# Tuning a nanobody against a bacterial flavin reductase like protein

The starting design is a 114-residue nanobody (VHH) modelled against a bacterial flavin reductase like domain-containing protein, where it sits across the end of a helix and the neighbouring strands.

Target sequence: MQRKGNYSEAILTKYPEQVVIAMAKDASGKPNPITLGWTMITSGTPPMMAISVGRTRHSLEAIRGAGEFVIAFPSEDMADEALFYGTKSGRDMDKLKEFGAETVPAEKIDCVLLANAVANFECVLRAELTTGDHVIFAGEIVASHVNAQGKRRLYTLGSGYKMGGVSAKDE

Starting nanobody: QVQLVESGGGLVQAEGSLRLSCLVSGDEADDGTVGWYRQAPGKQREFVARIFALGEVSYADSVRGRFTISKDNSKKTLYLQMGSLQPEDTAVYYCRLLEGLRYWGQGTQVTVSS

Here is the predicted structure of the unmutated complex.
Amino acid sequence: MQRKGNYSEAILTKYPEQVVIAMAKDASGKPNPITLGWTMITSGTPPMMAISVGRTRHSLEAIRGAGEFVIAFPSEDMADEALFYGTKSGRDMDKLKEFGAETVPAEKIDCVLLANAVANFECVLRAELTTGDHVIFAGEIVASHVNAQGKRRLYTLGSGYKMGGVSAKDE
Amino acid sequence: QVQLVESGGGLVQAEGSLRLSCLVSGDEADDGTVGWYRQAPGKQREFVARIFALGEVSYADSVRGRFTISKDNSKKTLYLQMGSLQPEDTAVYYCRLLEGLRYWGQGTQVTVSS
Repeated sequence: MQRKGNYSEAILTKYPEQVVIAMAKDASGKPNPITLGWTMITSGTPPMMAISVGRTRHSLEAIRGAGEFVIAFPSEDMADEALFYGTKSGRDMDKLKEFGAETVPAEKIDCVLLANAVANFECVLRAELTTGDHVIFAGEIVASHVNAQGKRRLYTLGSGYKMGGVSAKDE
Repeated sequence: QVQLVESGGGLVQAEGSLRLSCLVSGDEADDGTVGWYRQAPGKQREFVARIFALGEVSYADSVRGRFTISKDNSKKTLYLQMGSLQPEDTAVYYCRLLEGLRYWGQGTQVTVSS
């Protein structure tokens, strides 16, 4: 039986939600990370992935200006790091340095990879679409990296940035 | 290899117009995202405008409504039509092709006098 609810009530049922960290160098040349839940695979051939970024965010300016970005799948042990990138502005600080992130240079694009992530995808911006108060950036994946240690992925499990891993049935 | 050659820069009075051209030659020129960046004296290079391979365009907020990017694939030429120019638009303008490798032109000077 369905009952009428408002949007804010209904949308809370989305959890668990995937988490990504998007990174692009800003105008000062500083890699700027932002934690997002609004992401999707948009193509298999070529491989493409999209992220939705708020229109007033420093990260939107960085992604649009650079024209290339990294999407990282954070590991379940990166919850504090993901929270930091999602709640602080890169306008005021170098978020990677402030957190003490372990990074390595990207292979194809001018950016960095998060060493502790489950995977990193190097993306070249191919399209954008304004959708209300956000812009969707679609990127073609030009290089892919997988953590050698078989780490499990971080999710948002509930409102208030409750983050953690999930287990498959019979784990 | 890809080569990018900018032209069309010069001196123009405020509120004036100028059209920049960028000849894009080489093996990968037709498939990439192309755009314009600029660097004013003492400032970092900044994004101006971009046209994606499928034709969608994007502009920096500072030039939206005043500048128009376009390309002519038969001439392998990228254009930037600059209108309502202000002294703050004074910079060296660079053409860029973004294809895995990053290609830059040599730049063309635009000077807007008040």

Numbering runs sequentially along each chain, not by an antibody scheme. Framework residues Tyr37 and Phe47 meet the target helix at Arg64 and Gly65, while the binder's Arg50 and Arg96 hydrogen-bond to its backbone. In CDR2, Phe52 lies along the target strand from Leu125 to Glu128. In CDR3, Leu98 rests on target Gly67 and Val124, and Glu99 and Arg102 form salt bridges with target Arg126 and Glu68, respectively.

All structures and changes in binding here are computed, not measured.

## 1. S58L+R96L

S58L+R96L ranks worse than the start. Ser58 hydrogen-bonds to target Arg64 and Glu128, and Arg96 to the backbone of target Ala66. Leucine side chains can make none of these bonds, which may explain the loss, but the variant cannot be placed reliably enough to read its contacts.

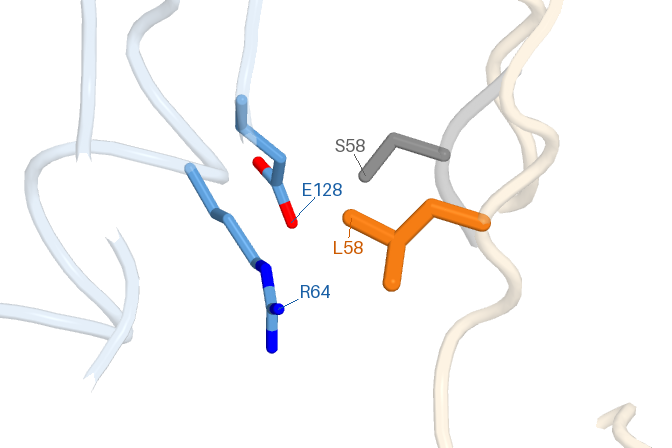
S58L beside target Arg64 and Glu128, with the old side chain in gray, the new one in orange and target residues in blue. The close-ups each come from a single predicted structure, whose polar contacts are dashed; the discussion ignores those that don't recur across predictions.

## 2. E99Q+G100E

The predicted effect of E99Q+G100E is negative. Glutamine removes the charge that pairs with target Arg126, and glutamate replaces a flexible glycine that only grazes target Lys108. The new arrangement is uncertain, and either change could be responsible.

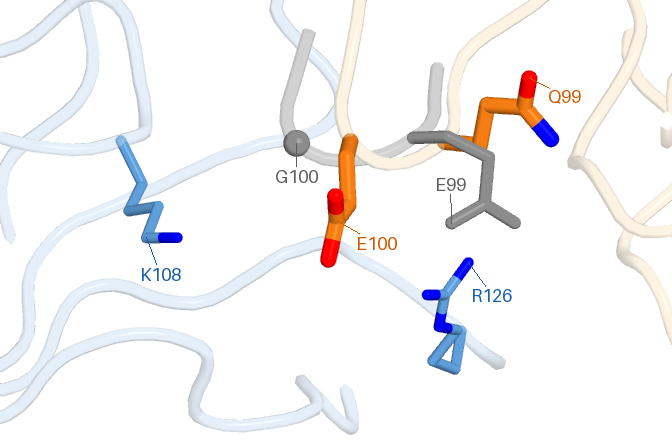
E99Q+G100E with target Lys108 and Arg126.

## 3. R50K+E56S

With R50K+E56S, predicted affinity falls. Arg50 and Glu56 hydrogen-bond to the target backbone at Arg64 and Glu128, respectively. Both replacements are shorter and might not reach, though there is no dependable model to check this against.

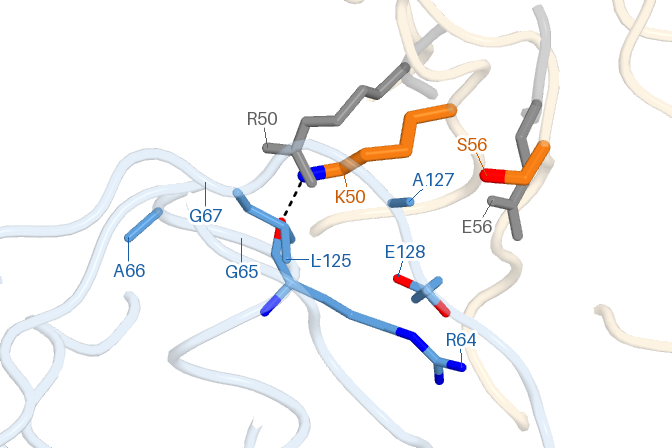
R50K+E56S with target Arg64 to Gly67, Leu125, Ala127 and Glu128.

## 4. S58G+Y59N

S58G+Y59N is predicted to be deleterious. Glycine lacks the hydroxyl that Ser58 offers target Arg64 and Glu128, whereas Tyr59 has only a glancing contact with that arginine to lose. Lost hydrogen bonds or a looser CDR2 are plausible causes, but the variant's placement is unresolved.

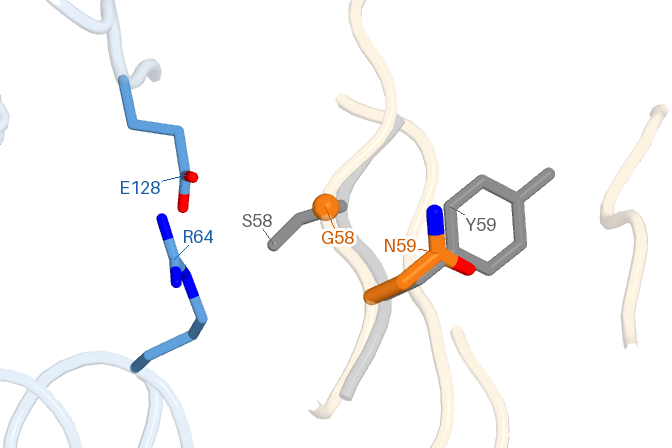
S58G+Y59N near target Arg64 and Glu128.

## 5. F52I+L98E

The modelled interaction gets weaker with F52I+L98E. Isoleucine removes the flat ring lying along target Leu125 to Glu128, and glutamate puts a charge where Leu98 covers target Gly67 and Val124. Either could spoil the packing, and no clear binding mode emerges.

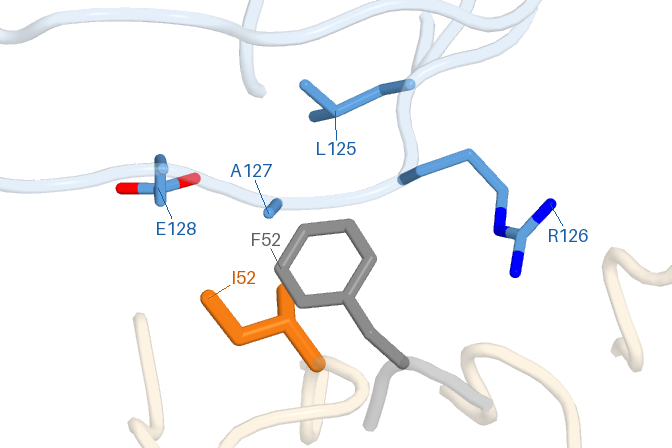
F52I against target Leu125 to Glu128.

## 6. G100I+R102P

G100I+R102P ranks worse, so the start remains the running best. Proline gives up Arg102's salt bridge with target Glu68, and both changes restrict the CDR3 backbone. Without a trustworthy pose, lost contacts cannot be told apart from a distorted loop.

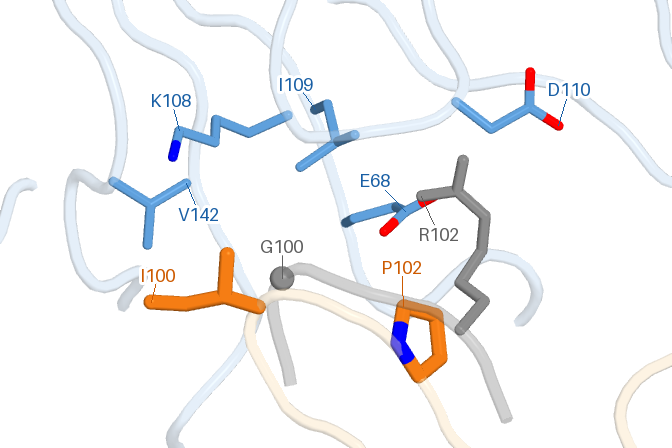
G100I+R102P among target Glu68, Lys108, Ile109, Asp110 and Val142.

## 7. R50F+A53P

With R50F+A53P, predicted affinity rises, and this variant becomes the running best. Phe50 trades arginine's hydrogen bond to the target backbone for packing against target Arg64 and Leu125. Pro53 leans on target Arg126, where alanine had no steady contact. Both rings suit the nonpolar stems of arginine side chains, and proline may also stiffen CDR2.

Elsewhere, the binder's Thr33, Tyr37 and Leu98 gain hydrogen bonds to target Leu125, Arg64 and Arg126, respectively. Glu56 loses its bond to target Glu128, and some framework packing goes too. The benefit belongs to the pair, since neither change is tested alone.

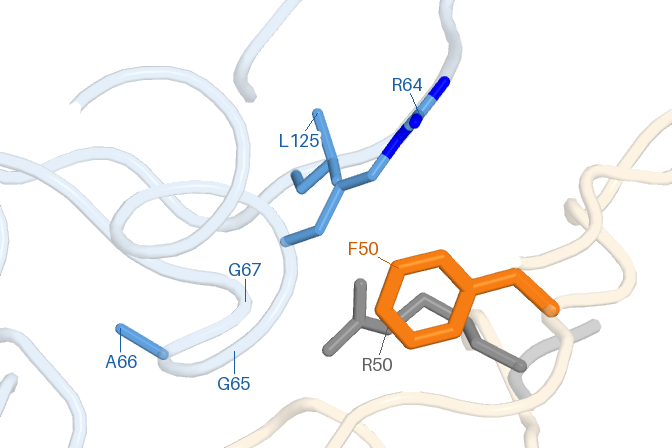
R50F beside target Arg64 to Gly67 and Leu125.

## 8. F50R+E56V

F50R+E56V has a negative predicted effect relative to the new running best. It removes the ring from target Arg64 and Leu125 and puts valine at a position that now only brushes target Ala127 and Glu128. The resulting pose is unreliable, leaving each change's share unclear.

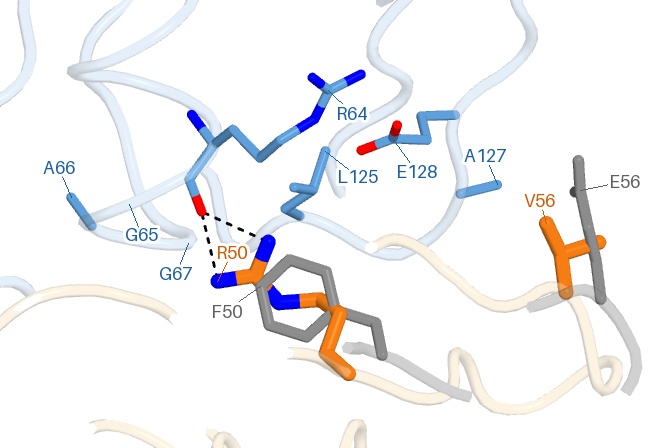
F50R+E56V with target Arg64 to Gly67, Leu125, Ala127 and Glu128.

## 9. F52D+E99M

F52D+E99M ranks far worse. Aspartate replaces the ring on the target strand with a small negative group near target Glu128, and methionine cannot form a salt bridge with target Arg126. Lost packing and charge repulsion are reasonable guesses, as the variant finds no convincing fit.

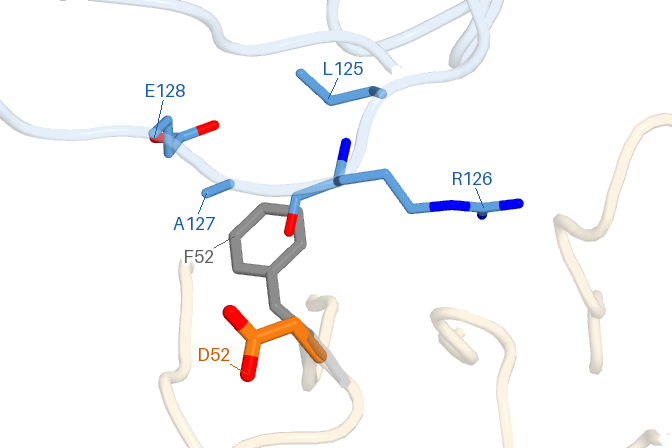
F52D laid onto the earlier design's pose, with target Leu125 to Glu128.

## 10. F50R+E99G

F50R+E99G is predicted to be about neutral and is not carried forward. Arg50 recovers its hydrogen bond to the backbone of target Arg64 in place of the ring's packing. Gly99 loses the salt bridge and hardly reaches target Val124 and Arg126.

Unless the two changes offset each other, neither Phe50 nor that salt bridge is essential. This suggests that Pro53 contributes in variant 7, and that E56V contributes to the loss in variant 8, although Glu56's faint contacts do not explain why.

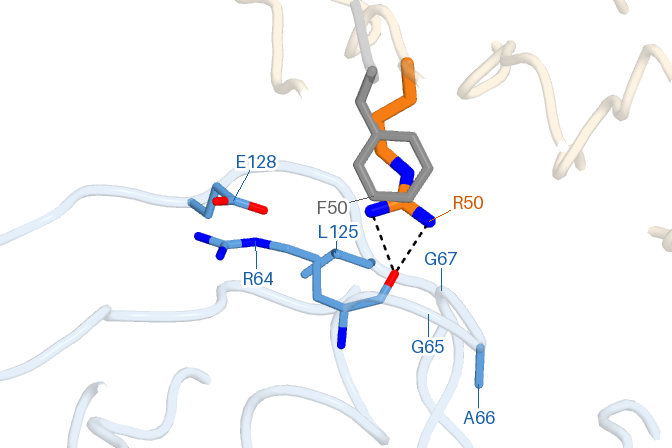
F50R with target Arg64 to Gly67, Leu125 and Glu128.

## 11. S58K+L98Q

Predicted affinity falls sharply with S58K+L98Q. In the running best, Ser58 hydrogen-bonds to target Glu128, while Leu98 covers target Gly67 and bonds through its backbone to target Arg126. Lysine could in principle pair with the glutamate but may be too long, and glutamine makes a nonpolar contact polar. Neither idea can be confirmed from so uncertain a structure.

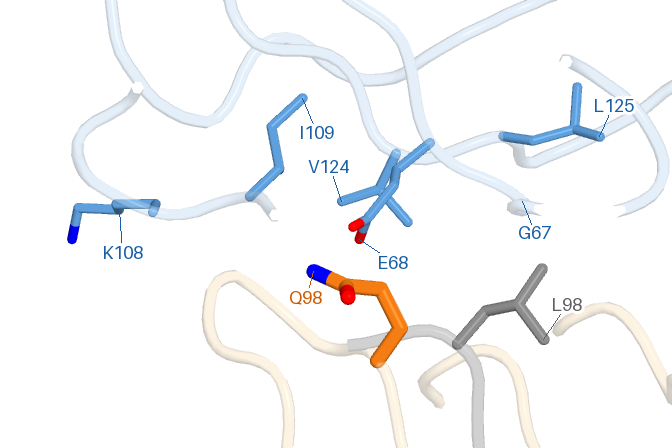
L98Q among target Gly67, Glu68, Lys108, Ile109, Val124 and Leu125.

## 12. F52R+G100S

F52R+G100S is predicted to be strongly deleterious. Gly100 has no stable target contact, whereas Phe52 spans target Leu125 to Glu128. A flexible cation near target Arg126 therefore seems the likelier problem, though the new geometry is undetermined and serine could also alter CDR3.

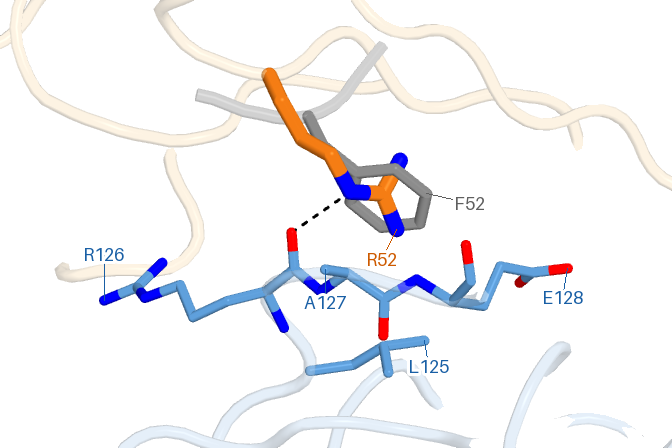
F52R against target Leu125 to Glu128.

## 13. F52L+E99N

The modelled interaction gets much weaker with F52L+E99N. Asparagine drops the salt bridge to target Arg126, a loss that variant 10 tolerates. Suspicion thus falls on Leu52, which is hydrophobic but has no flat face for the target strand. With no settled pose, this remains an inference.

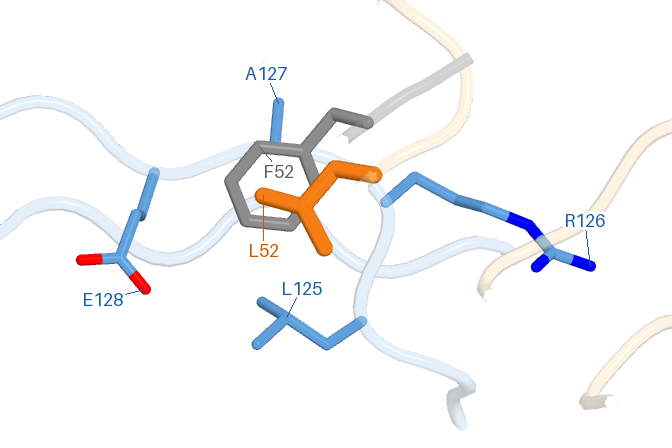
F52L alongside target Leu125 to Glu128.

## 14. F52N+L98V

F52N+L98V ranks far worse, leaving variant 7 as the running best. Asparagine offers the target strand much less surface than phenylalanine, and valine may fall short of target Gly67. Both packing residues shrink at once, and the nanobody has no well-defined position on the target.

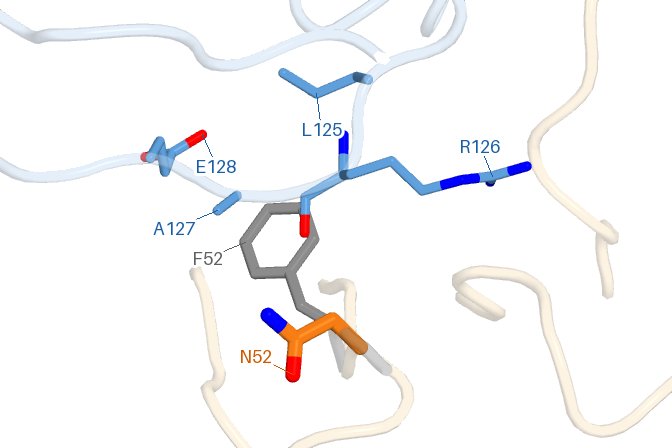
F52N laid onto the earlier design's pose, with target Leu125 to Glu128.

## 15. F50Y+F52Y

F50Y+F52Y is predicted to be beneficial and becomes the running best. Tyr50 keeps the packing against target Arg64 and Leu125 and adds hydrogen bonds to the target backbone at Arg64 and Gly67. Tyr52 still lies along the strand and now hydrogen-bonds to target Glu128.

Tyr37 loses its bond to target Arg64, and Ser58 its packing against target Glu128. Even so, tyrosine appears to suit this partly polar surface, because it preserves the ring while adding a hydroxyl. The two contributions cannot be separated.

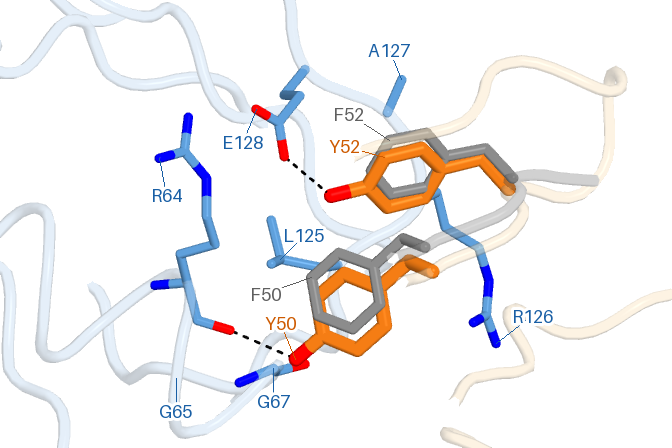
F50Y+F52Y with target Arg64, Gly65, Gly67 and Leu125 to Glu128.

## 16. G100R+R102S

The predicted effect of G100R+R102S is positive, and both changes are kept. Where Gly100 only skims the target, Arg100 forms a salt bridge with target Glu140, lies against target Val142 and hydrogen-bonds to that valine's backbone. Ser102 gives up salt bridges with target Glu68 and Asp110, retaining only a slight contact with Glu68.

Nearby, Leu98 regains target Val124, and Glu99 exchanges its salt bridge with target Arg126 for a backbone hydrogen bond. In effect, the positive charge moves along CDR3 to a site that seems to use both arginine's stem and its tip, though Ser102 may also help.

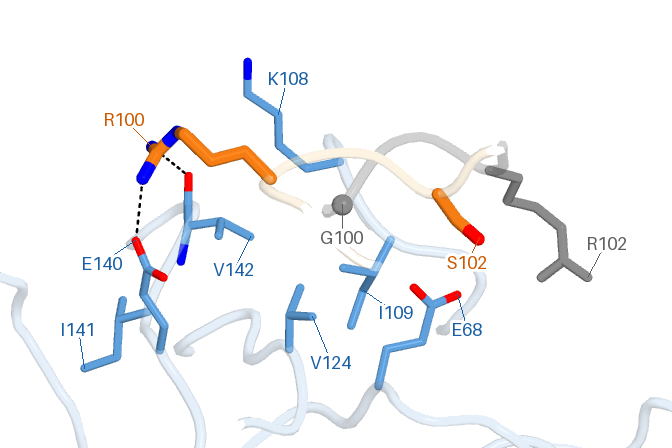
G100R+R102S with target Glu68, Lys108, Ile109, Val124 and Glu140 to Val142.

## The final design and what this target wants

The best design overall is variant 16, which carries R50Y+F52Y+A53P+G100R+R102S. It ranks far better than the start, and its interface is predicted with confidence.

Final nanobody: QVQLVESGGGLVQAEGSLRLSCLVSGDEADDGTVGWYRQAPGKQREFVAYIYPLGEVSYADSVRGRFTISKDNSKKTLYLQMGSLQPEDTAVYYCRLLERLSYWGQGTQVTVSS

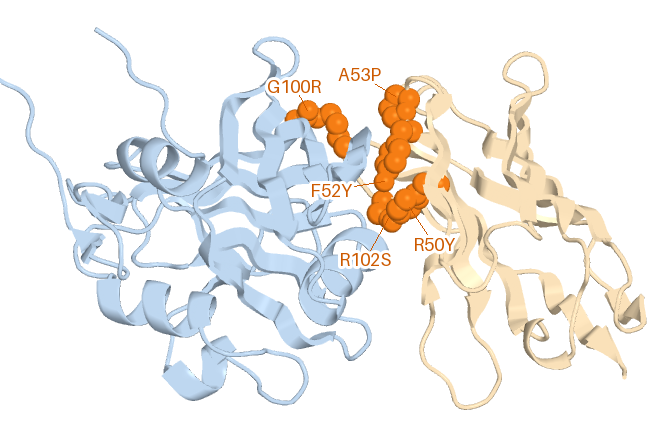
The whole final complex, with the target in pale blue, the binder in pale orange and side chains that differ from the start as orange spheres.

The predictions favor an aromatic ring at binder position 52, lying along target Leu125 to Glu128. Every variant with a nonaromatic residue there ranks worse, usually far worse, although each carries a second change. The best combination has tyrosines at 50 and 52, which both pack and hydrogen-bond, with Pro53 against target Arg126. Position 50 appears more tolerant than 52.

In CDR3, the predictions favor Leu98 over target Gly67 and Val124, and Arg100 reaching target Glu140 and Val142, paired with Ser102. The original salt bridges from binder positions 99 and 102 appear dispensable. Ser58 and Arg96 supply polar contacts worth keeping, to target Glu128 and to target Ala66 and Glu68, respectively.

On the evidence of these paired changes, the things to avoid are removing the ring at 52, making 98 shorter or polar, and replacing Glu56, Ser58 or Arg96.